# Tuning a minibinder against uracil-DNA glycosylase

The target is uracil-DNA glycosylase, or possibly one domain of it.

Target sequence: MSCKWYNLCPLRRYERQGRISGFWADNYCKAAENWKNCKRFQQSQNGVYHPDNMMPDGTIDESLDN

Starting minibinder sequence: NIHYSERQKEFILEKFQMMMEEIHRVATDPREKFRAEVFIVDIKDMTMKGADPRELIKIAQKEQLKFSSAMNSVFSMLLSLLRLLA

The predicted pose of the binder on its target:
Amino acid sequence: MSCKWYNLCPLRRYERQGRISGFWADNYCKAAENWKNCKRFQQSQNGVYHPDNMMPDGTIDESLDN
Amino acid sequence: NIHYSERQKEFILEKFQMMMEEIHRVATDPREKFRAEVFIVDIKDMTMKGADPRELIKIAQKEQLKFSSAMNSVFSMLLSLLRLLA
């Protein structure tokens, strides 16, 4: 079981562009025991704004476009 | 509830992915971009769970009124997909 936003999440775009590795997908997005701990998921569920370049642990990667 | 085949689900998901890319391309306001993304994901989820496309069309037409004209292409793509499924 994985995050219901997986295929539509902005992180997929960064991965396709080679801008980030598969680390976040492997440890959050596709992790059956950890995807619910993703800050992006939690904020989306609650209607709380977050930028595209916020990682699942809540950190902002300023090197990525928003 | 409508049941889609796996092949149909792949087609539908591809179309929603294109809508997300279009939001990224056309959005000028980050908060509007976020609201659009949440809405598109919600409609995708309802579609994949078998919600009636005709009801989703009504929901989408009403929701479009809450967005700037920058989002018109996104809603056009969404409505085209839903009408195909109806």

All structures and binding effects here come from computation, not measurement, and may be mistaken.

## Step 1: P30K

P30K, in the binder's second helix, is predicted to strengthen binding. Pro30 rests against the target's Tyr49, and lysine keeps that contact while also reaching the target's Asn66. The longer reach may explain the gain, which comes even though the binder's Gln17 loses its hydrogen bond to the backbone of target Asn7. Lys30 becomes part of the working design.

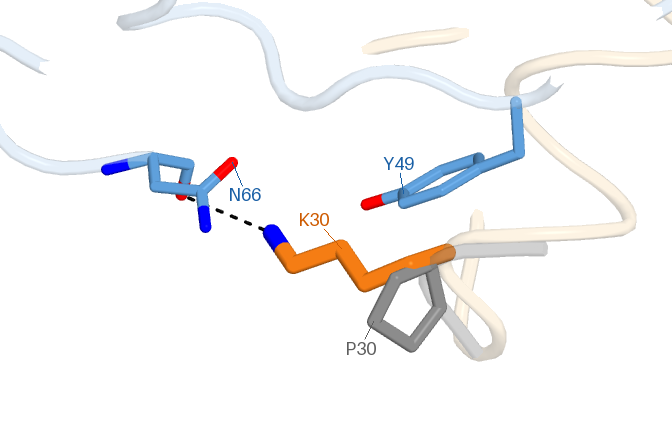
P30K, with the old side chain in gray, the new one in orange, and target residues Tyr49 and Asn66 in blue. Each close-up shows one of several predicted models, with close polar atoms joined by dashes; the discussion ignores those that don't recur across predictions.

## Step 2: E21D

The E21D variant ranks lower than the working design. Glu21, in the binder's first helix, forms a salt bridge with the target's Arg16, whereas aspartate only grazes that arginine. The binder's Phe34 also loses contact with target Gly47. Aspartate carries the same charge but is one methylene shorter, so the bridge probably depends on reach as well as charge. Glu21 stays.

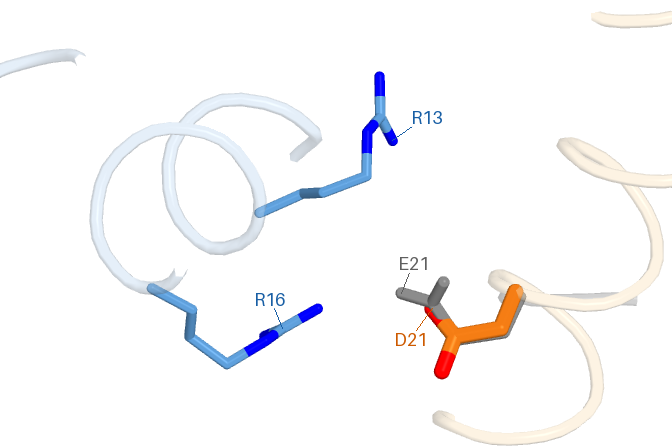
E21D beside the target's Arg13 and Arg16.

## Step 3: K33L

K33L is expected to reduce affinity sharply. Lys33, in the binder's second helix, pairs with the target's Asp52 in a salt bridge that an uncharged leucine cannot make. Losing that attraction is a plausible cause, but the variant yields no reliable model of the complex, so its contacts are unknown. The working design keeps lysine.

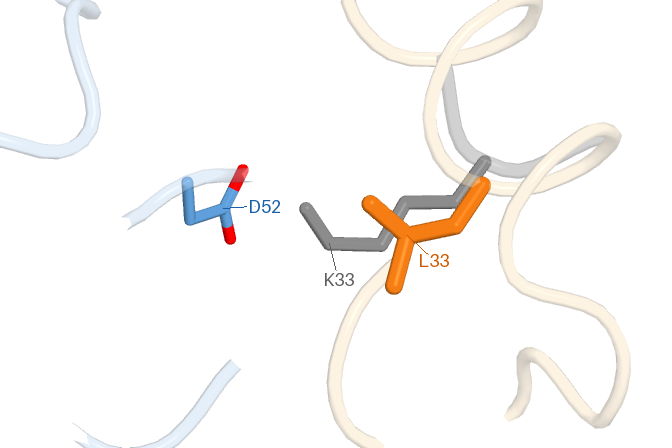
K33L and the target's Asp52.

## Step 4: F34I

With F34I, the design ranks far lower. Phe34 extends from the binder's second helix across a target loop, touching Gly47, Val48, Tyr49 and His50. The isoleucine variant cannot be placed on the target with confidence. Although hydrophobic, isoleucine is smaller and branches close to the backbone, and it probably cannot cover the loop as a flat ring does. The mutation is dropped.

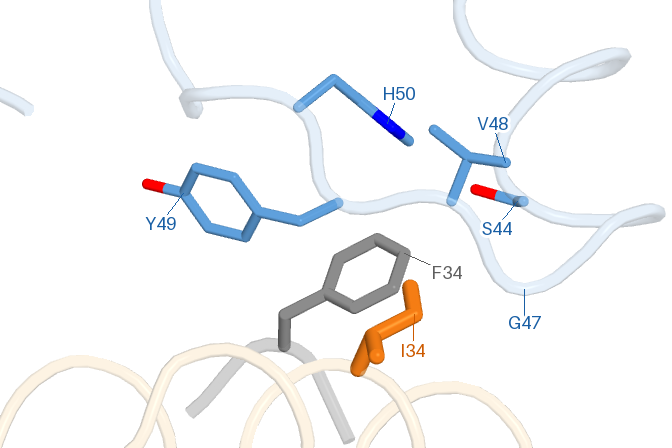
F34I with target residues Ser44, Gly47, Val48, Tyr49 and His50.

## Step 5: L13T

L13T leaves predicted binding essentially unchanged. At this position in the binder's first helix, both leucine and threonine lie against the target's Asn7. Elsewhere, the binder's Gln17 regains its hydrogen bond to the Asn7 backbone, while the binder's Lys44 loses its bond to the backbone of target Lys4. These shifts may offset each other. With no clear gain, Leu13 remains.

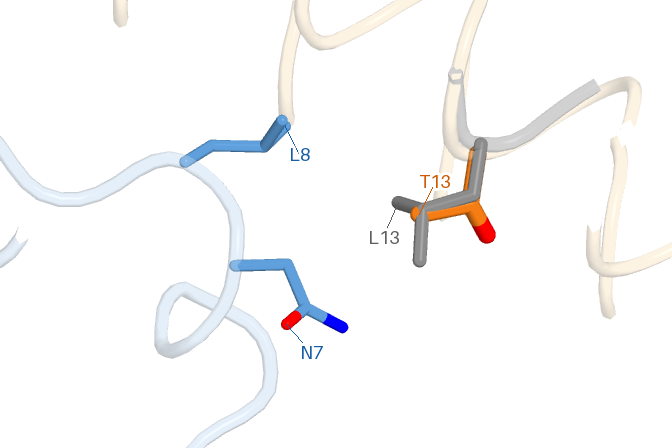
L13T near the target's Asn7 and Leu8.

## Step 6: M20L

M20L is predicted to impair binding severely. Met20, in the first helix, is among the binder side chains gathered around the target's Leu8. No dependable bound structure emerges for the variant, so there are no new contacts to explain the drop. One possibility is that flexible, unbranched methionine fits a space that a forked side chain cannot. Met20 is retained.

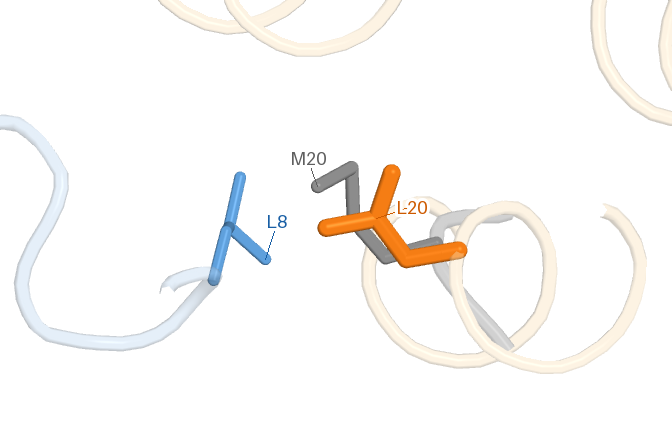
M20L next to the target's Leu8.

## Step 7: H24D

A large loss of affinity is expected from H24D. His24, in the binder's first helix, leans against the target's Arg13. An aspartate near an arginine might seem attractive, yet the way this variant would sit on the target is uncertain. The imidazole ring may offer a packing surface that a short carboxylate cannot replace, and the target's Asp52 could repel an added negative charge. Histidine stays.

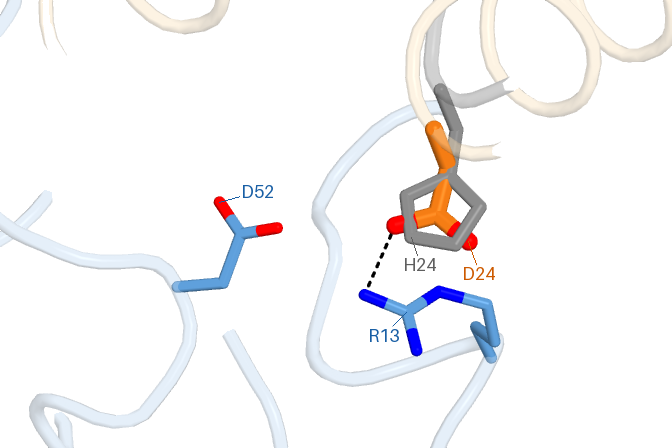
H24D with the target's Arg13 and Asp52.

## Step 8: F34M

F34M ranks far below the working design. Methionine is more flexible than the isoleucine of step 4, but it too gives no trustworthy arrangement of the complex. With two different aliphatic replacements faring so poorly, the target loop from Gly47 to His50 appears to need the breadth of an aromatic ring, beyond simple hydrophobicity. The binder keeps Phe34.

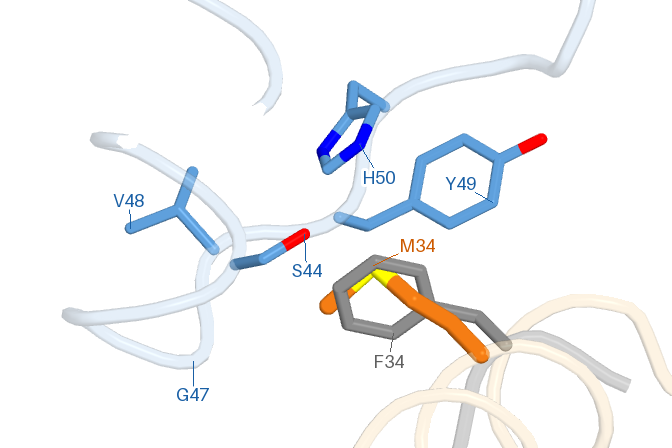
F34M alongside the target's Ser44 and its loop from Gly47 to His50.

## Step 9: Q17M

Q17M is predicted to weaken binding. Both glutamine and methionine contact the target's Leu8 from the binder's first helix, so the local packing does not explain the result. Farther away, binder Val38 loses contact with target Trp5, and binder Lys33 comes near the similarly charged target Arg13. This suggests a less favorable seating of the binder as a whole. Gln17 is kept.

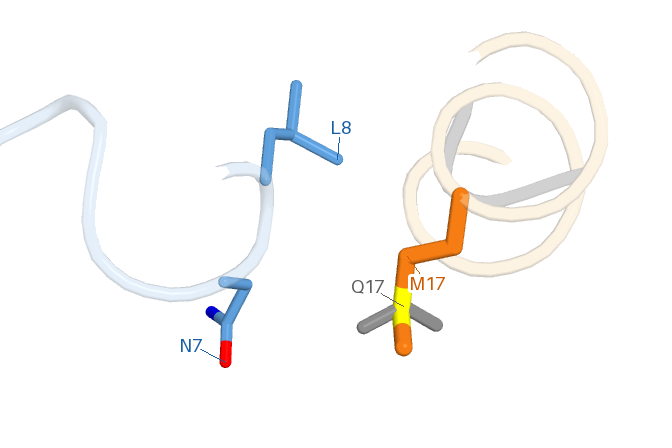
Q17M with target residues Asn7 and Leu8.

## Step 10: V41Q

V41Q is expected to reduce affinity greatly. Val41, in the binder's second helix, nestles against the target's Trp5 and Leu8. The glutamine variant has no convincing bound model to inspect. A likely difficulty is that a longer, polar side chain must shed water to enter this hydrophobic patch, with few hydrogen bonds available in return. Val41 remains in place.

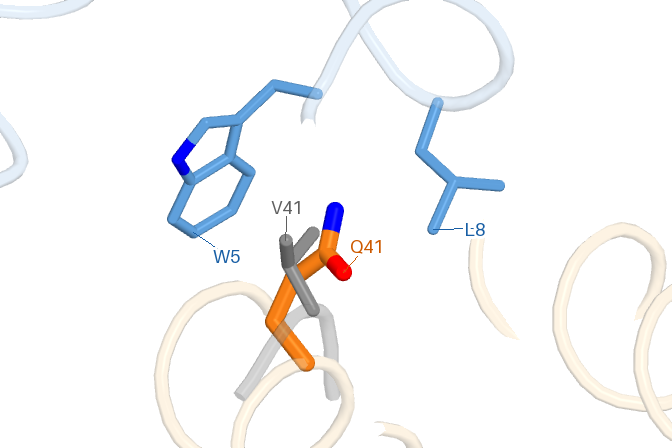
V41Q beside the target's Trp5 and Leu8.

## Step 11: R31Y

The R31Y variant ranks about level with the working design. Arginine and tyrosine each lie against the target's Tyr49 from the binder's second helix, suggesting that either supplies an adequate surface. The binder also gains a salt bridge from Asp42 and packing from Asp45, both with the target's Lys4, but these bring no clear net benefit. The working design continues with Arg31.

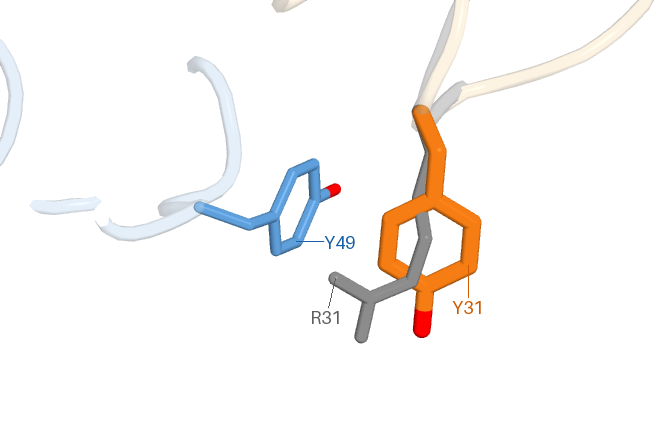
R31Y and the target's Tyr49.

## Step 12: V38Y

V38Y is predicted to weaken binding substantially. Val38, in the binder's second helix, touches the target's Trp5. Tyrosine preserves that contact, reaches target Ser44 and hydrogen-bonds to its backbone, while binder Phe34 loses touch with target Gly47. The bulky ring may wedge the surfaces apart, showing how added contacts can accompany a poorer fit. The mutation is not carried forward.

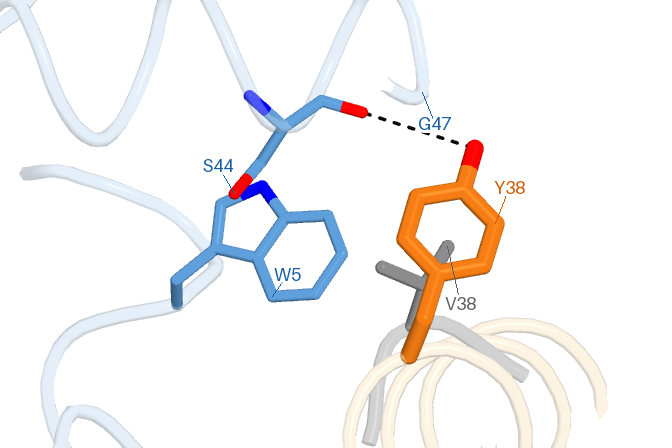
V38Y among target residues Trp5, Ser44 and Gly47.

## Step 13: D45N

With D45N, the design ranks much lower. In the working design, Asp45 in the second helix makes a salt bridge with the target's Lys4. Asparagine hardly contacts that lysine, and binder Phe34 again parts from target Gly47. Because asparagine is nearly the same size as aspartate, the missing negative charge is the likeliest cause. Asp45 stays.

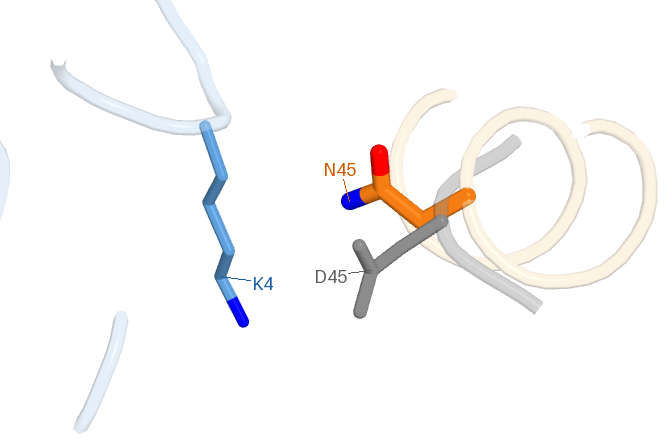
D45N near the target's Lys4.

## Step 14: V41W

V41W is predicted to impair binding heavily. Like valine, tryptophan contacts the target's Trp5 and Leu8, but the rest of the binder's second helix suffers: Lys30 leaves target Tyr49, Phe34 leaves target Gly47, and Lys33 approaches the positive target Arg13. Together with step 10, this suggests a space suited to a small nonpolar side chain. Valine is retained.

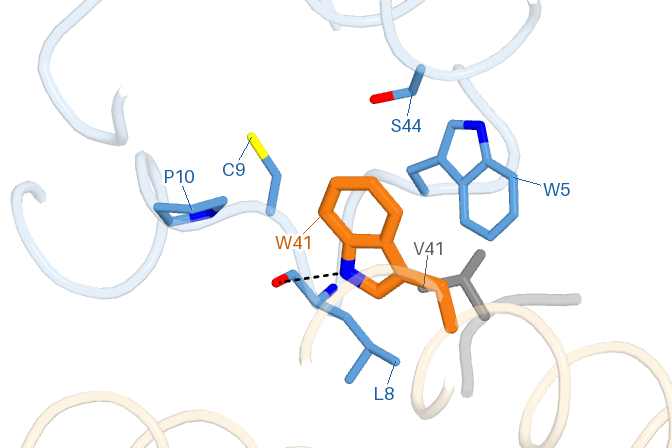
V41W with the target's Trp5, Leu8, Cys9, Pro10 and Ser44.

## Step 15: E37Q

E37Q is expected to enhance affinity. Glu37, in the binder's second helix, holds a negative charge close to the target's Asp52. Glutamine is similar in shape but neutral, and it forms a hydrogen bond with that aspartate. Turning a repulsion into an attraction probably drives the gain.

The binder's Gln17 also recovers its hydrogen bond to the backbone of target Asn7. Binder Lys33 comes near target Arg13, as in steps 9 and 14, so that proximity alone need not lower a design's rank. Gln37 joins Lys30 in the working design.

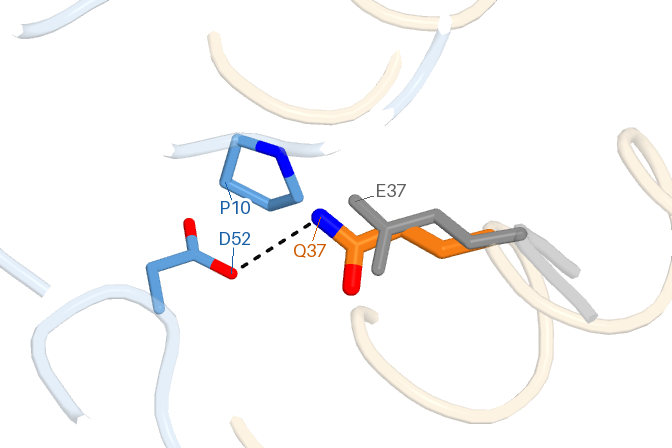
E37Q beside target residues Pro10 and Asp52.

## Step 16: L13F

L13F ranks far lower than the updated working design. Phenylalanine touches the target's Asn7 just as leucine does, but the binder's Gln17, one helical turn away, loses its hydrogen bond to the Asn7 backbone. Since the smaller threonine is tolerated in step 5, crowding by the ring is a reasonable explanation. Leu13 is kept.

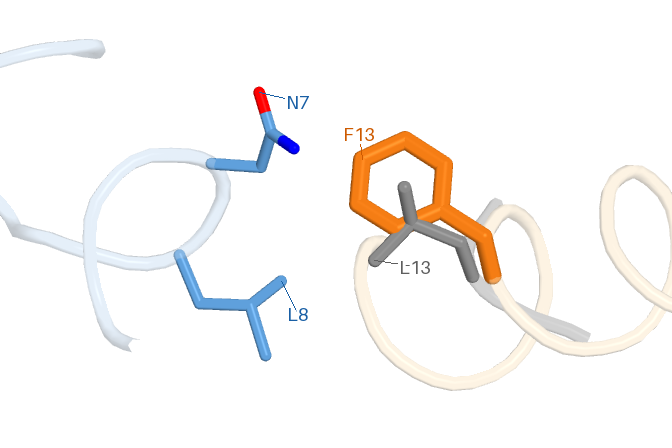
L13F with the target's Asn7 and Leu8.

## Step 17: K44Y

K44Y is predicted to improve binding. Lys44, in the binder's second helix, contacts the target's Leu8 and hydrogen-bonds to the backbone of target Lys4. Tyrosine gives up the bond but stays against Leu8, which the binder's Leu13 now touches as well. Enclosing this hydrophobic target residue more fully may be worth more than the lost polar contact. The working design takes on Tyr44.

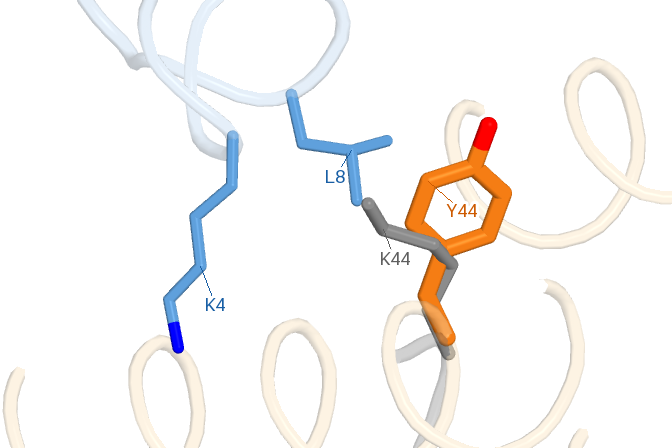
K44Y next to the target's Lys4 and Leu8.

## Step 18: Q37L

Q37L is expected to reduce affinity markedly. The binder's Gln37 hydrogen-bonds to the target's Asp52, whereas leucine only brushes target Trp5, Pro10 and Asp52. In the binder's first helix, Leu13 and Gln17 both lose contact with target Leu8, and Gln17 loses its bond to target Asn7. New packing between binder Asp45 and target Lys4 does not compensate. Leucine is also neutral, so position 37 apparently benefits from a polar partner for Asp52 as well as from losing the negative charge. Gln37 stays.

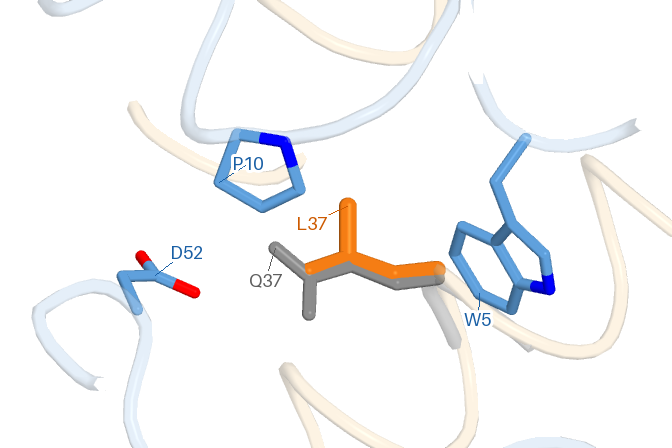
Q37L with target residues Trp5, Pro10 and Asp52.

## Step 19: K33I

The K33I variant ranks far lower. Isoleucine removes the binder's positive charge near the target's Arg13, but it also gives up the salt bridge with target Asp52 and finds no stable contact of its own. Binder Gln17 disengages from target Asn7 and Leu8, and binder Glu21 from target Arg16, although binder Asp45 gains packing against target Lys4. Read with step 3, this suggests that the salt bridge outweighs the nearby repulsion. Lys33 remains.

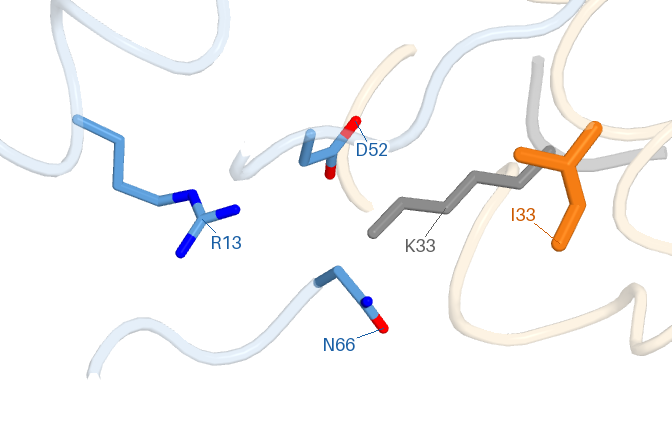
K33I and the target's Arg13, Asp52 and Asn66.

## The final design: P30K/E37Q/K44Y

The best design overall combines P30K/E37Q/K44Y. It ranks far higher than the starting design, and its interface is modelled with confidence.

Final sequence: NIHYSERQKEFILEKFQMMMEEIHRVATDKREKFRAQVFIVDIYDMTMKGADPRELIKIAQKEQLKFSSAMNSVFSMLLSLLRLLA

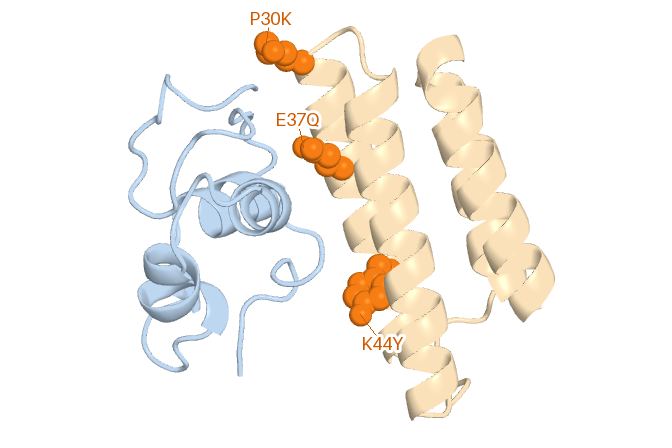
The whole final complex, with the target in pale blue, the binder in pale orange and the side chains of P30K/E37Q/K44Y as orange spheres.

## What this target wants from a binder

The predictions favor close packing around the target's Leu8, supplied by binder Leu13, Phe16, Gln17, Met20, Val41 and Tyr44, with Gln17 also bonding to the backbone of target Asn7. Against target Trp5, they prefer small hydrophobic side chains at binder positions 38 and 41. The target loop from Gly47 to His50 is best served by an aromatic ring at binder position 34, supported by Lys30 and by arginine or tyrosine at position 31.

Around this packing, the predictions favor complementary polar groups with enough reach: binder Glu21 for target Arg16, binder His24 for target Arg13, and binder Asp45 near target Lys4, although that last pairing is not a steady contact in the final model. The target's Asp52 is best matched by a positive charge at binder position 33 and a neutral hydrogen-bonding amide at 37.

On the binder, the predictions argue against bulky rings at positions 13, 38 and 41, acids at 24 and 37, and aliphatic replacements at 17, 33, 34 and 37. Even conservative mutations such as E21D and M20L rank lower, which suggests that this target is as sensitive to side-chain length and shape as to chemical class.